Designing an antibody against a Pedobacter cold-shock domain protein

An arginine juts from a loop of the target, and in the starting model both antibody chains meet it with an aspartate. The target is a CSD domain-containing protein from Pedobacter sp. HMWF019, and the binder is an antibody Fv. All structures and outcomes here are a model's predictions, untested by experiment.

Target sequence: MNRTVLTGFINFINYQRKIGFITCTDTQISFILLAHDNPDLDFDKLFLNDRVTFEQRDGKYGHHAVNVRKTDSGITSVSAAP

Starting design: VH: EVQLVQSGAEVKKPGASVKVSCKASGYDVLRDYIHWVRQAPGQGLEWMGRIYFHNGNPNYAQKFQGRVTMTRDTSISTAYMELSRLRSDDTAVYYCARDPLDYWGQGTLVTVSS VL: QSVLTQPPSVSEAPRQRVTISCSGSSSLSGSYFFHWYQQLPGKAPKLLIYYNNYRDAGVSDRFSGSKSGTSASLAISGLQSEDEADYYCAATDGSTRPYVFGGGTKLTVL

This is the structural model for those sequences.
């Protein structure tokens, strides 16, 4: 159920409440991002439009993102190569 | 403590513009959203839009697109809402509020009359 | 369709339980997050419930929020005269991120 790795980007973040939304790039479905669901994730280092990978967990009230990780592929893969 | 303090009441004629200010204190507003909500006398709440303080990017309710401008001044922790081409049905109390609308300003009455 | 619909008024006796509904369009399923606000006469609104079912600090556990599909509910148990107020639901569409308010519900405690 939560085995597929999805890609998306941060489309909203509330730093005081540590809640955000991730838009899945393939489906355009929004997933709630909770600090409680992602204990290793530092919310203070997230920014709008950050690219992430995540897994789907469906809760009582909809789609949650778990195992959220920032990707660094856009920084290291293009004309920025030294 | 979190406070949102708004500018005072305004009386305007139809066709004019109004700009309401909202000064935030007691928390780090630079990484947060300020919303604008209005309430006409005896009516319900109406969301007008929001601005993200960090980058100044607004999102407006479709009804107000083209008439509303939301800005901020990060140096004084103040958000602004300007509504143009005022008409009598814009008479309302205008509130600012922090996301998720947990702290509200005291409200600013804007009266539009001939 | 994108409008949130609430009953204009509800009433219930003291110490009873009341539920206030908030219906969104079917396209909202799974991605909407609901908030609930209490507005006492002459006051600014007060946050009760955010992101479907989280109670704000200091809000009595007599208030609870829930969501089913595109609809949300605010339940108030043990009704007191102090609960007479207007109640608004609001929703955030995670894909577009605007807020929208319901029309409000006037609660009368008889």

Antibody residues are marked heavy or light and numbered sequentially along each chain; unmarked residues are the target's. Each mutant is built on, and compared with, the best design so far, called the incumbent.

Problem: Heavy P100 rests on R17, light F33 on F21 and I32, light N53 on Y61, and light R97 on N11 and F12. What follows from heavy P100→D with light F33→Y, N53→G and R97→M?

Solution: The set is computed to be favorable and becomes the incumbent. The pose shifts. Heavy D100 meets F12 and hydrogen-bonds to N14, light Y33 keeps F21 and bonds to the S30 backbone, and light G53 and M97 make little contact. The new bonds may help, but no substitution is isolated.

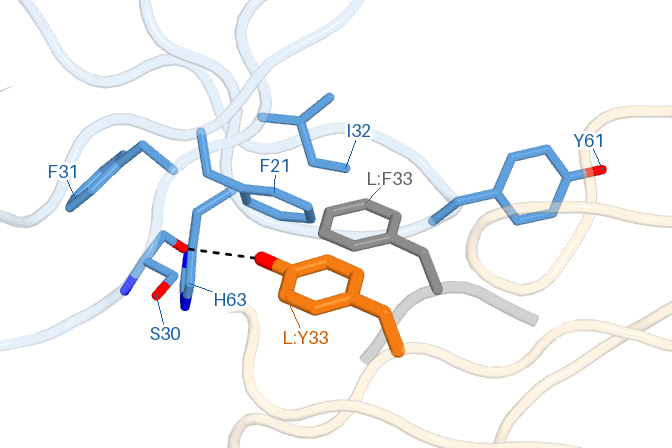
Light F33→Y near F21, S30 and I32, with the old side chain gray, the new one orange and target residues blue. These views use one predicted model apiece and draw its polar contacts as dashes; a bond that most other predictions lack is treated as absent in the text.

Problem: Heavy D100 engages F12 and N14, while light G53 grazes Y61 and light M97 has no lasting partner. What about heavy D100→W with light G53→Y and M97→Y?

Solution: This is computed to be strongly unfavorable. No reliable pose emerges, so crowding by the rings is only a guess.

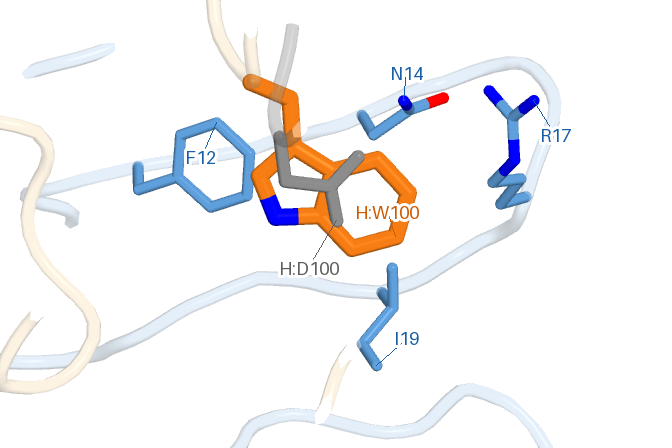
Heavy D100→W near F12, N14 and R17.

Problem: Heavy D28 brushes Q16, and heavy D102 and light D56 form salt bridges with R17. How do heavy D28→N, heavy D102→A and light D56→G fare?

Solution: They are computed to be strongly unfavorable, and the antibody cannot be placed with confidence. Depriving R17 of its acidic partners is a plausible cause.

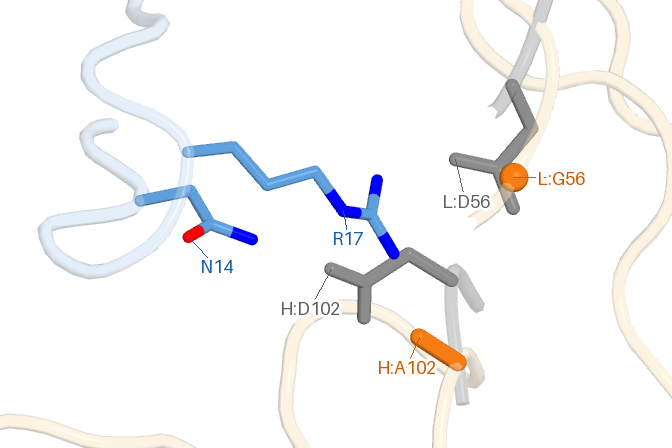
Heavy D102→A and light D56→G near N14 and R17.

Problem: Heavy D100 bonds to N14, light D56 pairs with R17, and light M97 lacks a steady contact. What if light D56→P joins the reversions heavy D100→P and light M97→R?

Solution: The computed result is highly unfavorable, with no dependable pose. Proline cannot replace either carboxylate's bonds, which may explain it.

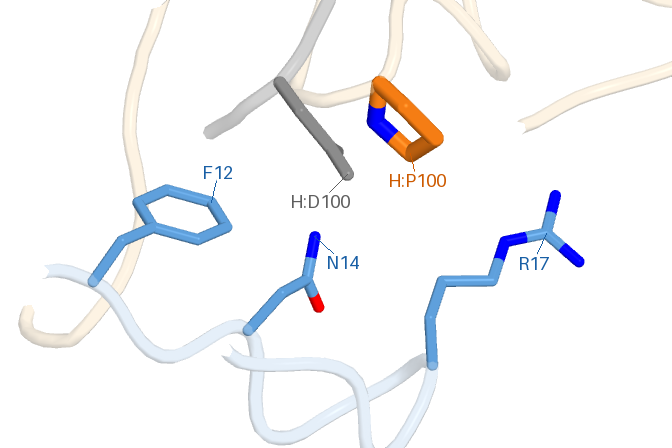
Heavy D100→P near F12, N14 and R17.

Problem: Light G94, in CDR-L3, bonds to N11 through its backbone. What does light G94→P do?

Solution: It is computed to be favorable and is carried forward. Proline keeps that bond and lays its ring against F21 and S30, although light Y33 and D93 lose bonds to S30. Added packing and a stiffer loop probably outweigh the loss.

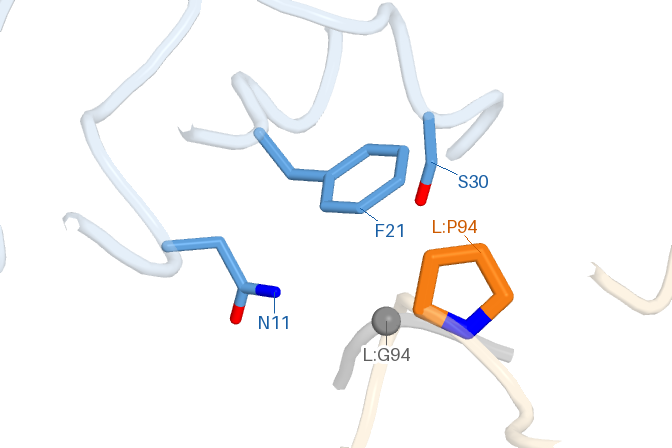
Light G94→P near N11, F21 and S30.

Problem: Heavy D99 and D100, in CDR-H3, contact F12 and N14, and the framework's light Y50 touches I19. What comes of heavy D99→H, heavy D100→I and light Y50→W?

Solution: The mutant is computed to be strongly unfavorable. Both heavy positions keep F12 but lose N14, while light W50 spreads over I19, I32 and L34 and light Y51 leaves I19. Extra hydrophobic contact seems a poor trade for the N14 bond.

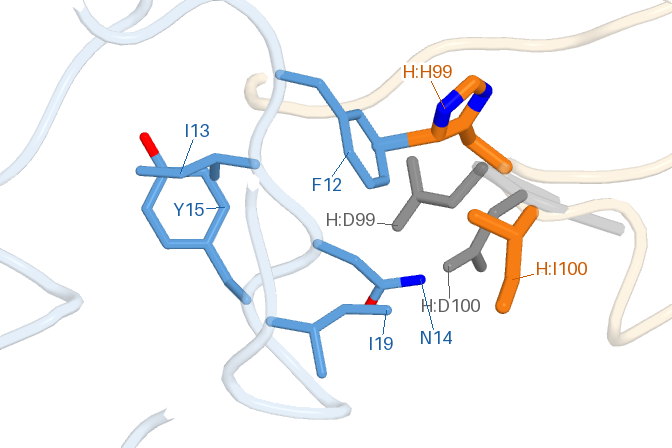
Heavy D100→I and D99→H near F12, N14 and I19.

Problem: Light Y54, in CDR-L2, lies against L34 and hydrogen-bonds to H64. What happens with light Y54→F?

Solution: Removing the hydroxyl is computed to be unfavorable. The ring keeps L34 and reaches Y61, but the H64 bond is gone, which is the likely cost.

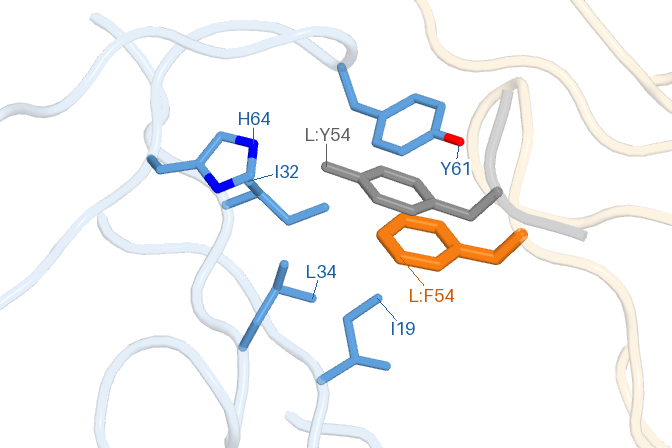
Light Y54→F near L34, Y61 and H64.

Problem: In the current incumbent, light M97 sits against F12 and F21. How does light M97→F fare?

Solution: Alone, it is computed to be strongly unfavorable. Phenylalanine holds no lasting target contact, suggesting that flexible methionine fits beside these aromatics where a rigid ring cannot.

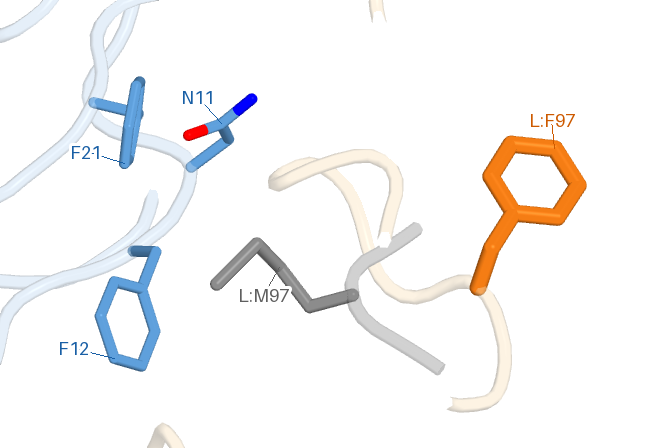
Light M97→F near N11, F12 and F21.

Problem: Heavy R31 contacts Y15 and the D44 backbone, light Y51 covers I19, F21 and I32, and light N52 bonds to the Y61 backbone. What about heavy R31→S with light Y51→L and N52→S?

Solution: Together they are computed to be very unfavorable, leaving the pose uncertain. The smaller side chains may fall short of their partners.

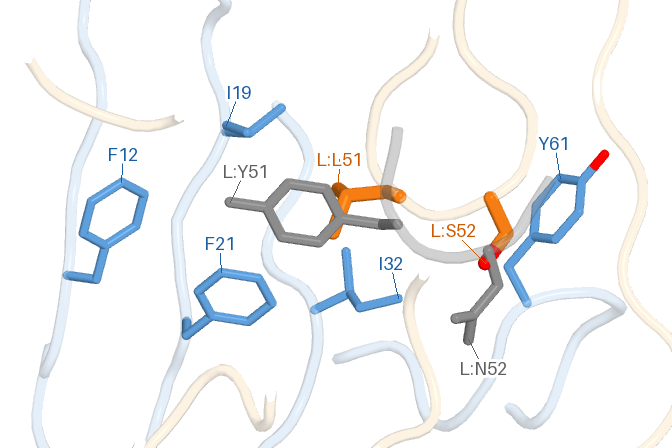
Light Y51→L and N52→S near I19, F21, I32 and Y61.

Problem: Heavy Y33 touches F12, while heavy D100, light N52 and light Y54 bond to N14, Y61 and H64 respectively. What follows from heavy Y33→H and D100→S with light N52→D and Y54→M?

Solution: The computed effect is strongly unfavorable. Broken hydrogen bonds could be responsible, but there is no trustworthy pose to inspect.

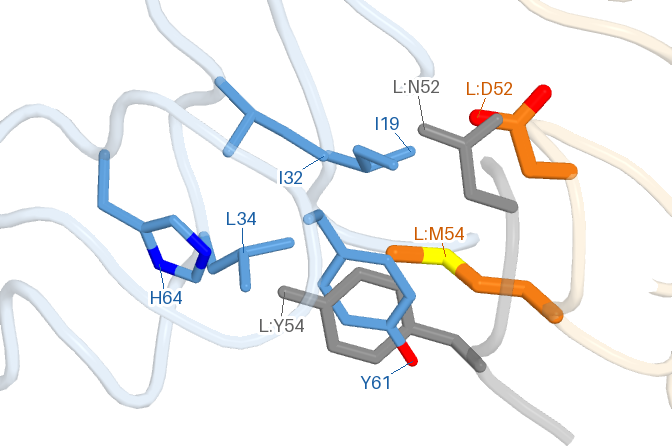
Light Y54→M and N52→D near L34, Y61 and H64.

Problem: Light Y54 still contacts L34 and H64. What does an aliphatic side chain, light Y54→L, do here?

Solution: Leucine is computed to be unfavorable. It touches Y61 but neither former partner. As with phenylalanine, the missing H64 bond may matter.

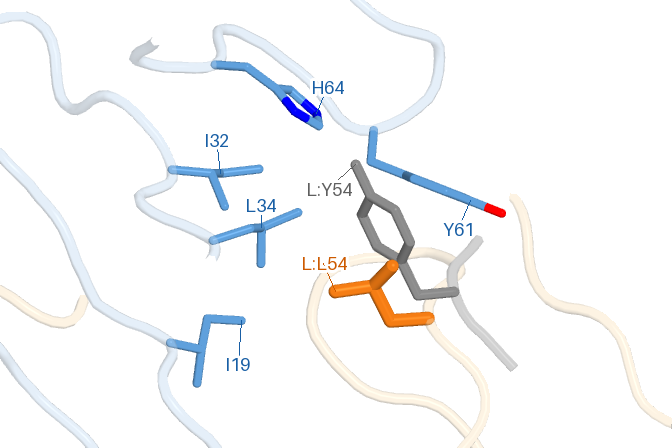
Light Y54→L near L34, Y61 and H64.

Problem: Heavy Y27 leans on Q16, heavy D32 grazes Y15, and light Y33 rests on F21. How do heavy Y27→W, heavy D32→Y and light Y33→F fare?

Solution: This combination is computed to be strongly unfavorable. Heavy Y32 bonds to the Y15 and Q16 backbones and light F33 adds I32, but heavy W27 nearly leaves Q16, heavy Y33 loses F12, and light Y51 loses I32. Those losses may outweigh the gains.

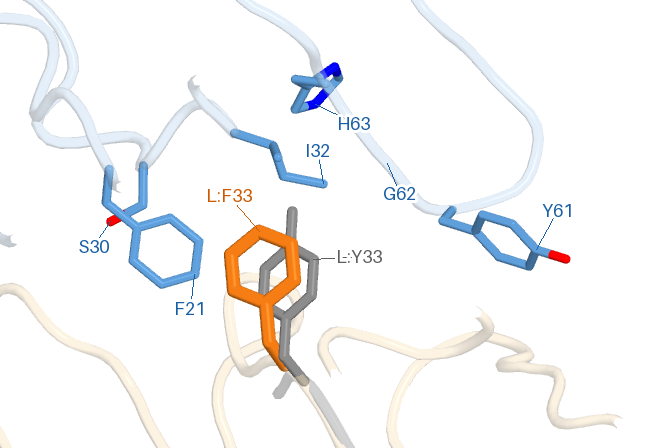
Light Y33→F near F21, S30 and I32.

Problem: Heavy D100 bonds to N14, light Y33 touches F21, light G53 skims Y61, and light D56 pairs with R17. What about heavy D100→P with light Y33→F, G53→F and D56→P?

Solution: The outcome is computed to be highly unfavorable. Both phenylalanines reach Y61 and heavy P100 meets R17, but the light D56 salt bridge disappears, as do the N14 bonds from heavy D100 and D102. New packing and heavy D99's renewed bonding to N14 apparently cannot compensate.

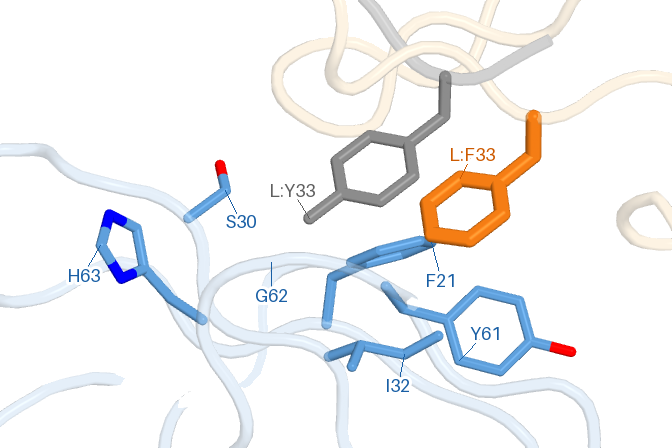
Light Y33→F near F21, I32 and Y61.

Problem: Heavy D32 hardly reaches Y15, light Y54 contacts L34 and H64, and light S95 brushes N11 and S30. What comes of heavy D32→Y with light Y54→F and S95→R?

Solution: The mutant is computed to be favorable and becomes the incumbent. Heavy Y32 lies against Y15 and bonds to the Q16 backbone, and heavy R98 and Y103 also gain bonds to Q16. Light F54 covers I19, L34 and Y61, and the light R95 backbone bonds to N11. Since light Y54→F is unfavorable alone, its companions probably supply the gain or change its setting.

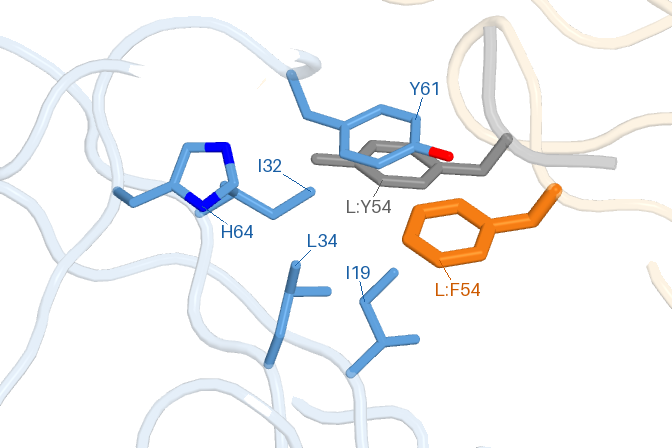
Light Y54→F near I19, L34 and Y61.

Problem: Heavy Y33 now grazes L48, heavy D99 touches F12, light Y33 contacts F21, I32 and Y61, and light F54 spans I19, L34 and Y61. What follows from heavy Y33→W and D99→W with light Y33→L and F54→Y?

Solution: These are computed to be strongly unfavorable. The tryptophans reach A80 and A81 in the target's tail, and light Y54 keeps the same neighbors. Light L33 retains only F21, and heavy Y32 and Y103 lose their Q16 bonds, which may be the cost.

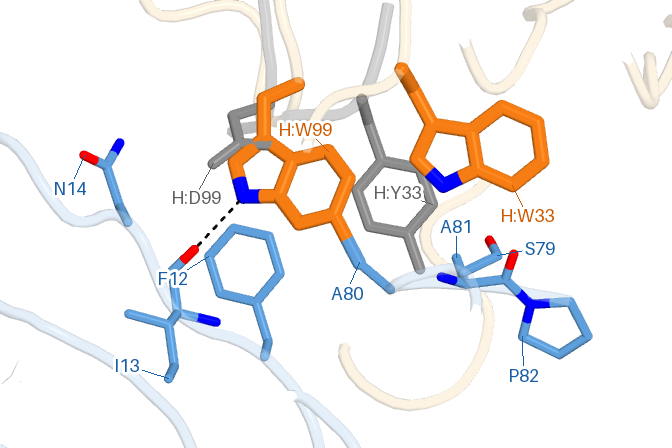
Heavy D99→W and Y33→W near F12, N14, A80 and A81.

Problem: Heavy N55 has no stable partner, heavy R98 bonds to Q16 close to the like-charged R17, and the light R95 backbone bonds to N11. How do heavy N55→Q, heavy R98→K and light R95→N fare?

Solution: The change is computed to be very unfavorable. Light N95 adds bonds to T23 and S30, and heavy Q55 skims P82. However, neither heavy K98 nor Y103 bonds to Q16, and light M97 leaves F21, losses that plausibly dominate.

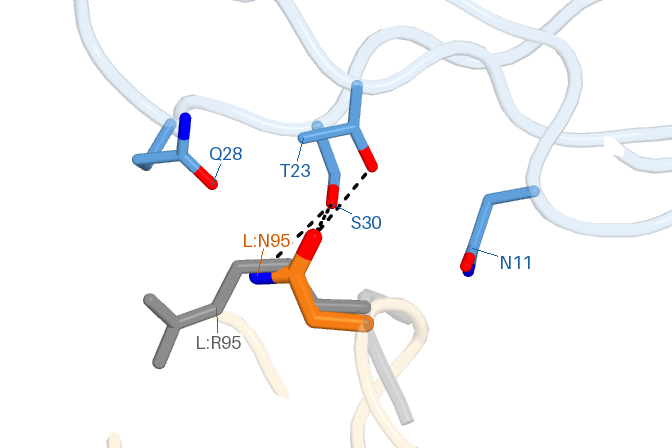
Light R95→N near N11, T23 and S30.

The best design overall carries heavy D32→Y and P100→D with light F33→Y, N53→G, Y54→F, G94→P, S95→R and R97→M. It is computed to be far more favorable than the start, with a confidently predicted interface.

Final design: VH: EVQLVQSGAEVKKPGASVKVSCKASGYDVLRYYIHWVRQAPGQGLEWMGRIYFHNGNPNYAQKFQGRVTMTRDTSISTAYMELSRLRSDDTAVYYCARDDLDYWGQGTLVTVSS VL: QSVLTQPPSVSEAPRQRVTISCSGSSSLSGSYYFHWYQQLPGKAPKLLIYYNGFRDAGVSDRFSGSKSGTSASLAISGLQSEDEADYYCAATDPRTMPYVFGGGTKLTVL

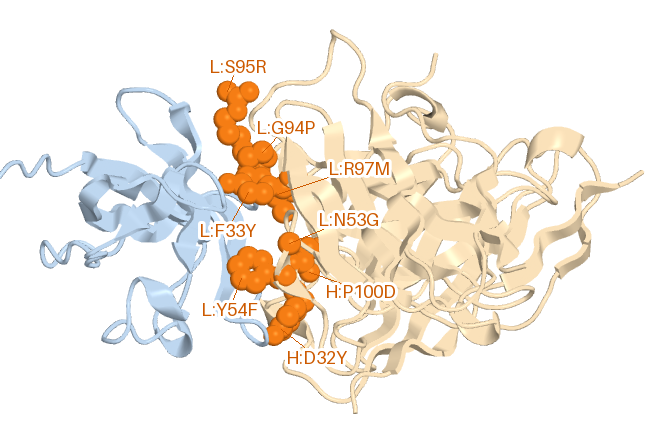
The final complex, with the target pale blue, the binder pale orange and side chains that differ from the start as orange spheres.

Along N14 to R17, the predictions favor polar partners: aspartate at heavy 100 for N14, acids at heavy 102 and light 56 for R17, and hydrogen bonds to Q16 from heavy Y32, R98 and Y103, with heavy R31 and Y32 against Y15. This evidence comes from contacts and combined substitutions, so individual contributions are uncertain.

Across F12, I19, F21, I32, L34 and Y61, they favor closely fitted packing, with aromatic rings at light 33, 51 and 54. Single substitutions support proline over glycine at light 94 and methionine over phenylalanine at light 97. At light 54 they favor tyrosine, and phenylalanine succeeds only alongside other changes. The predictions argue against removing the acids around N14 and R17, placing a ring at light 97, or adding bulk at the expense of existing hydrogen bonds.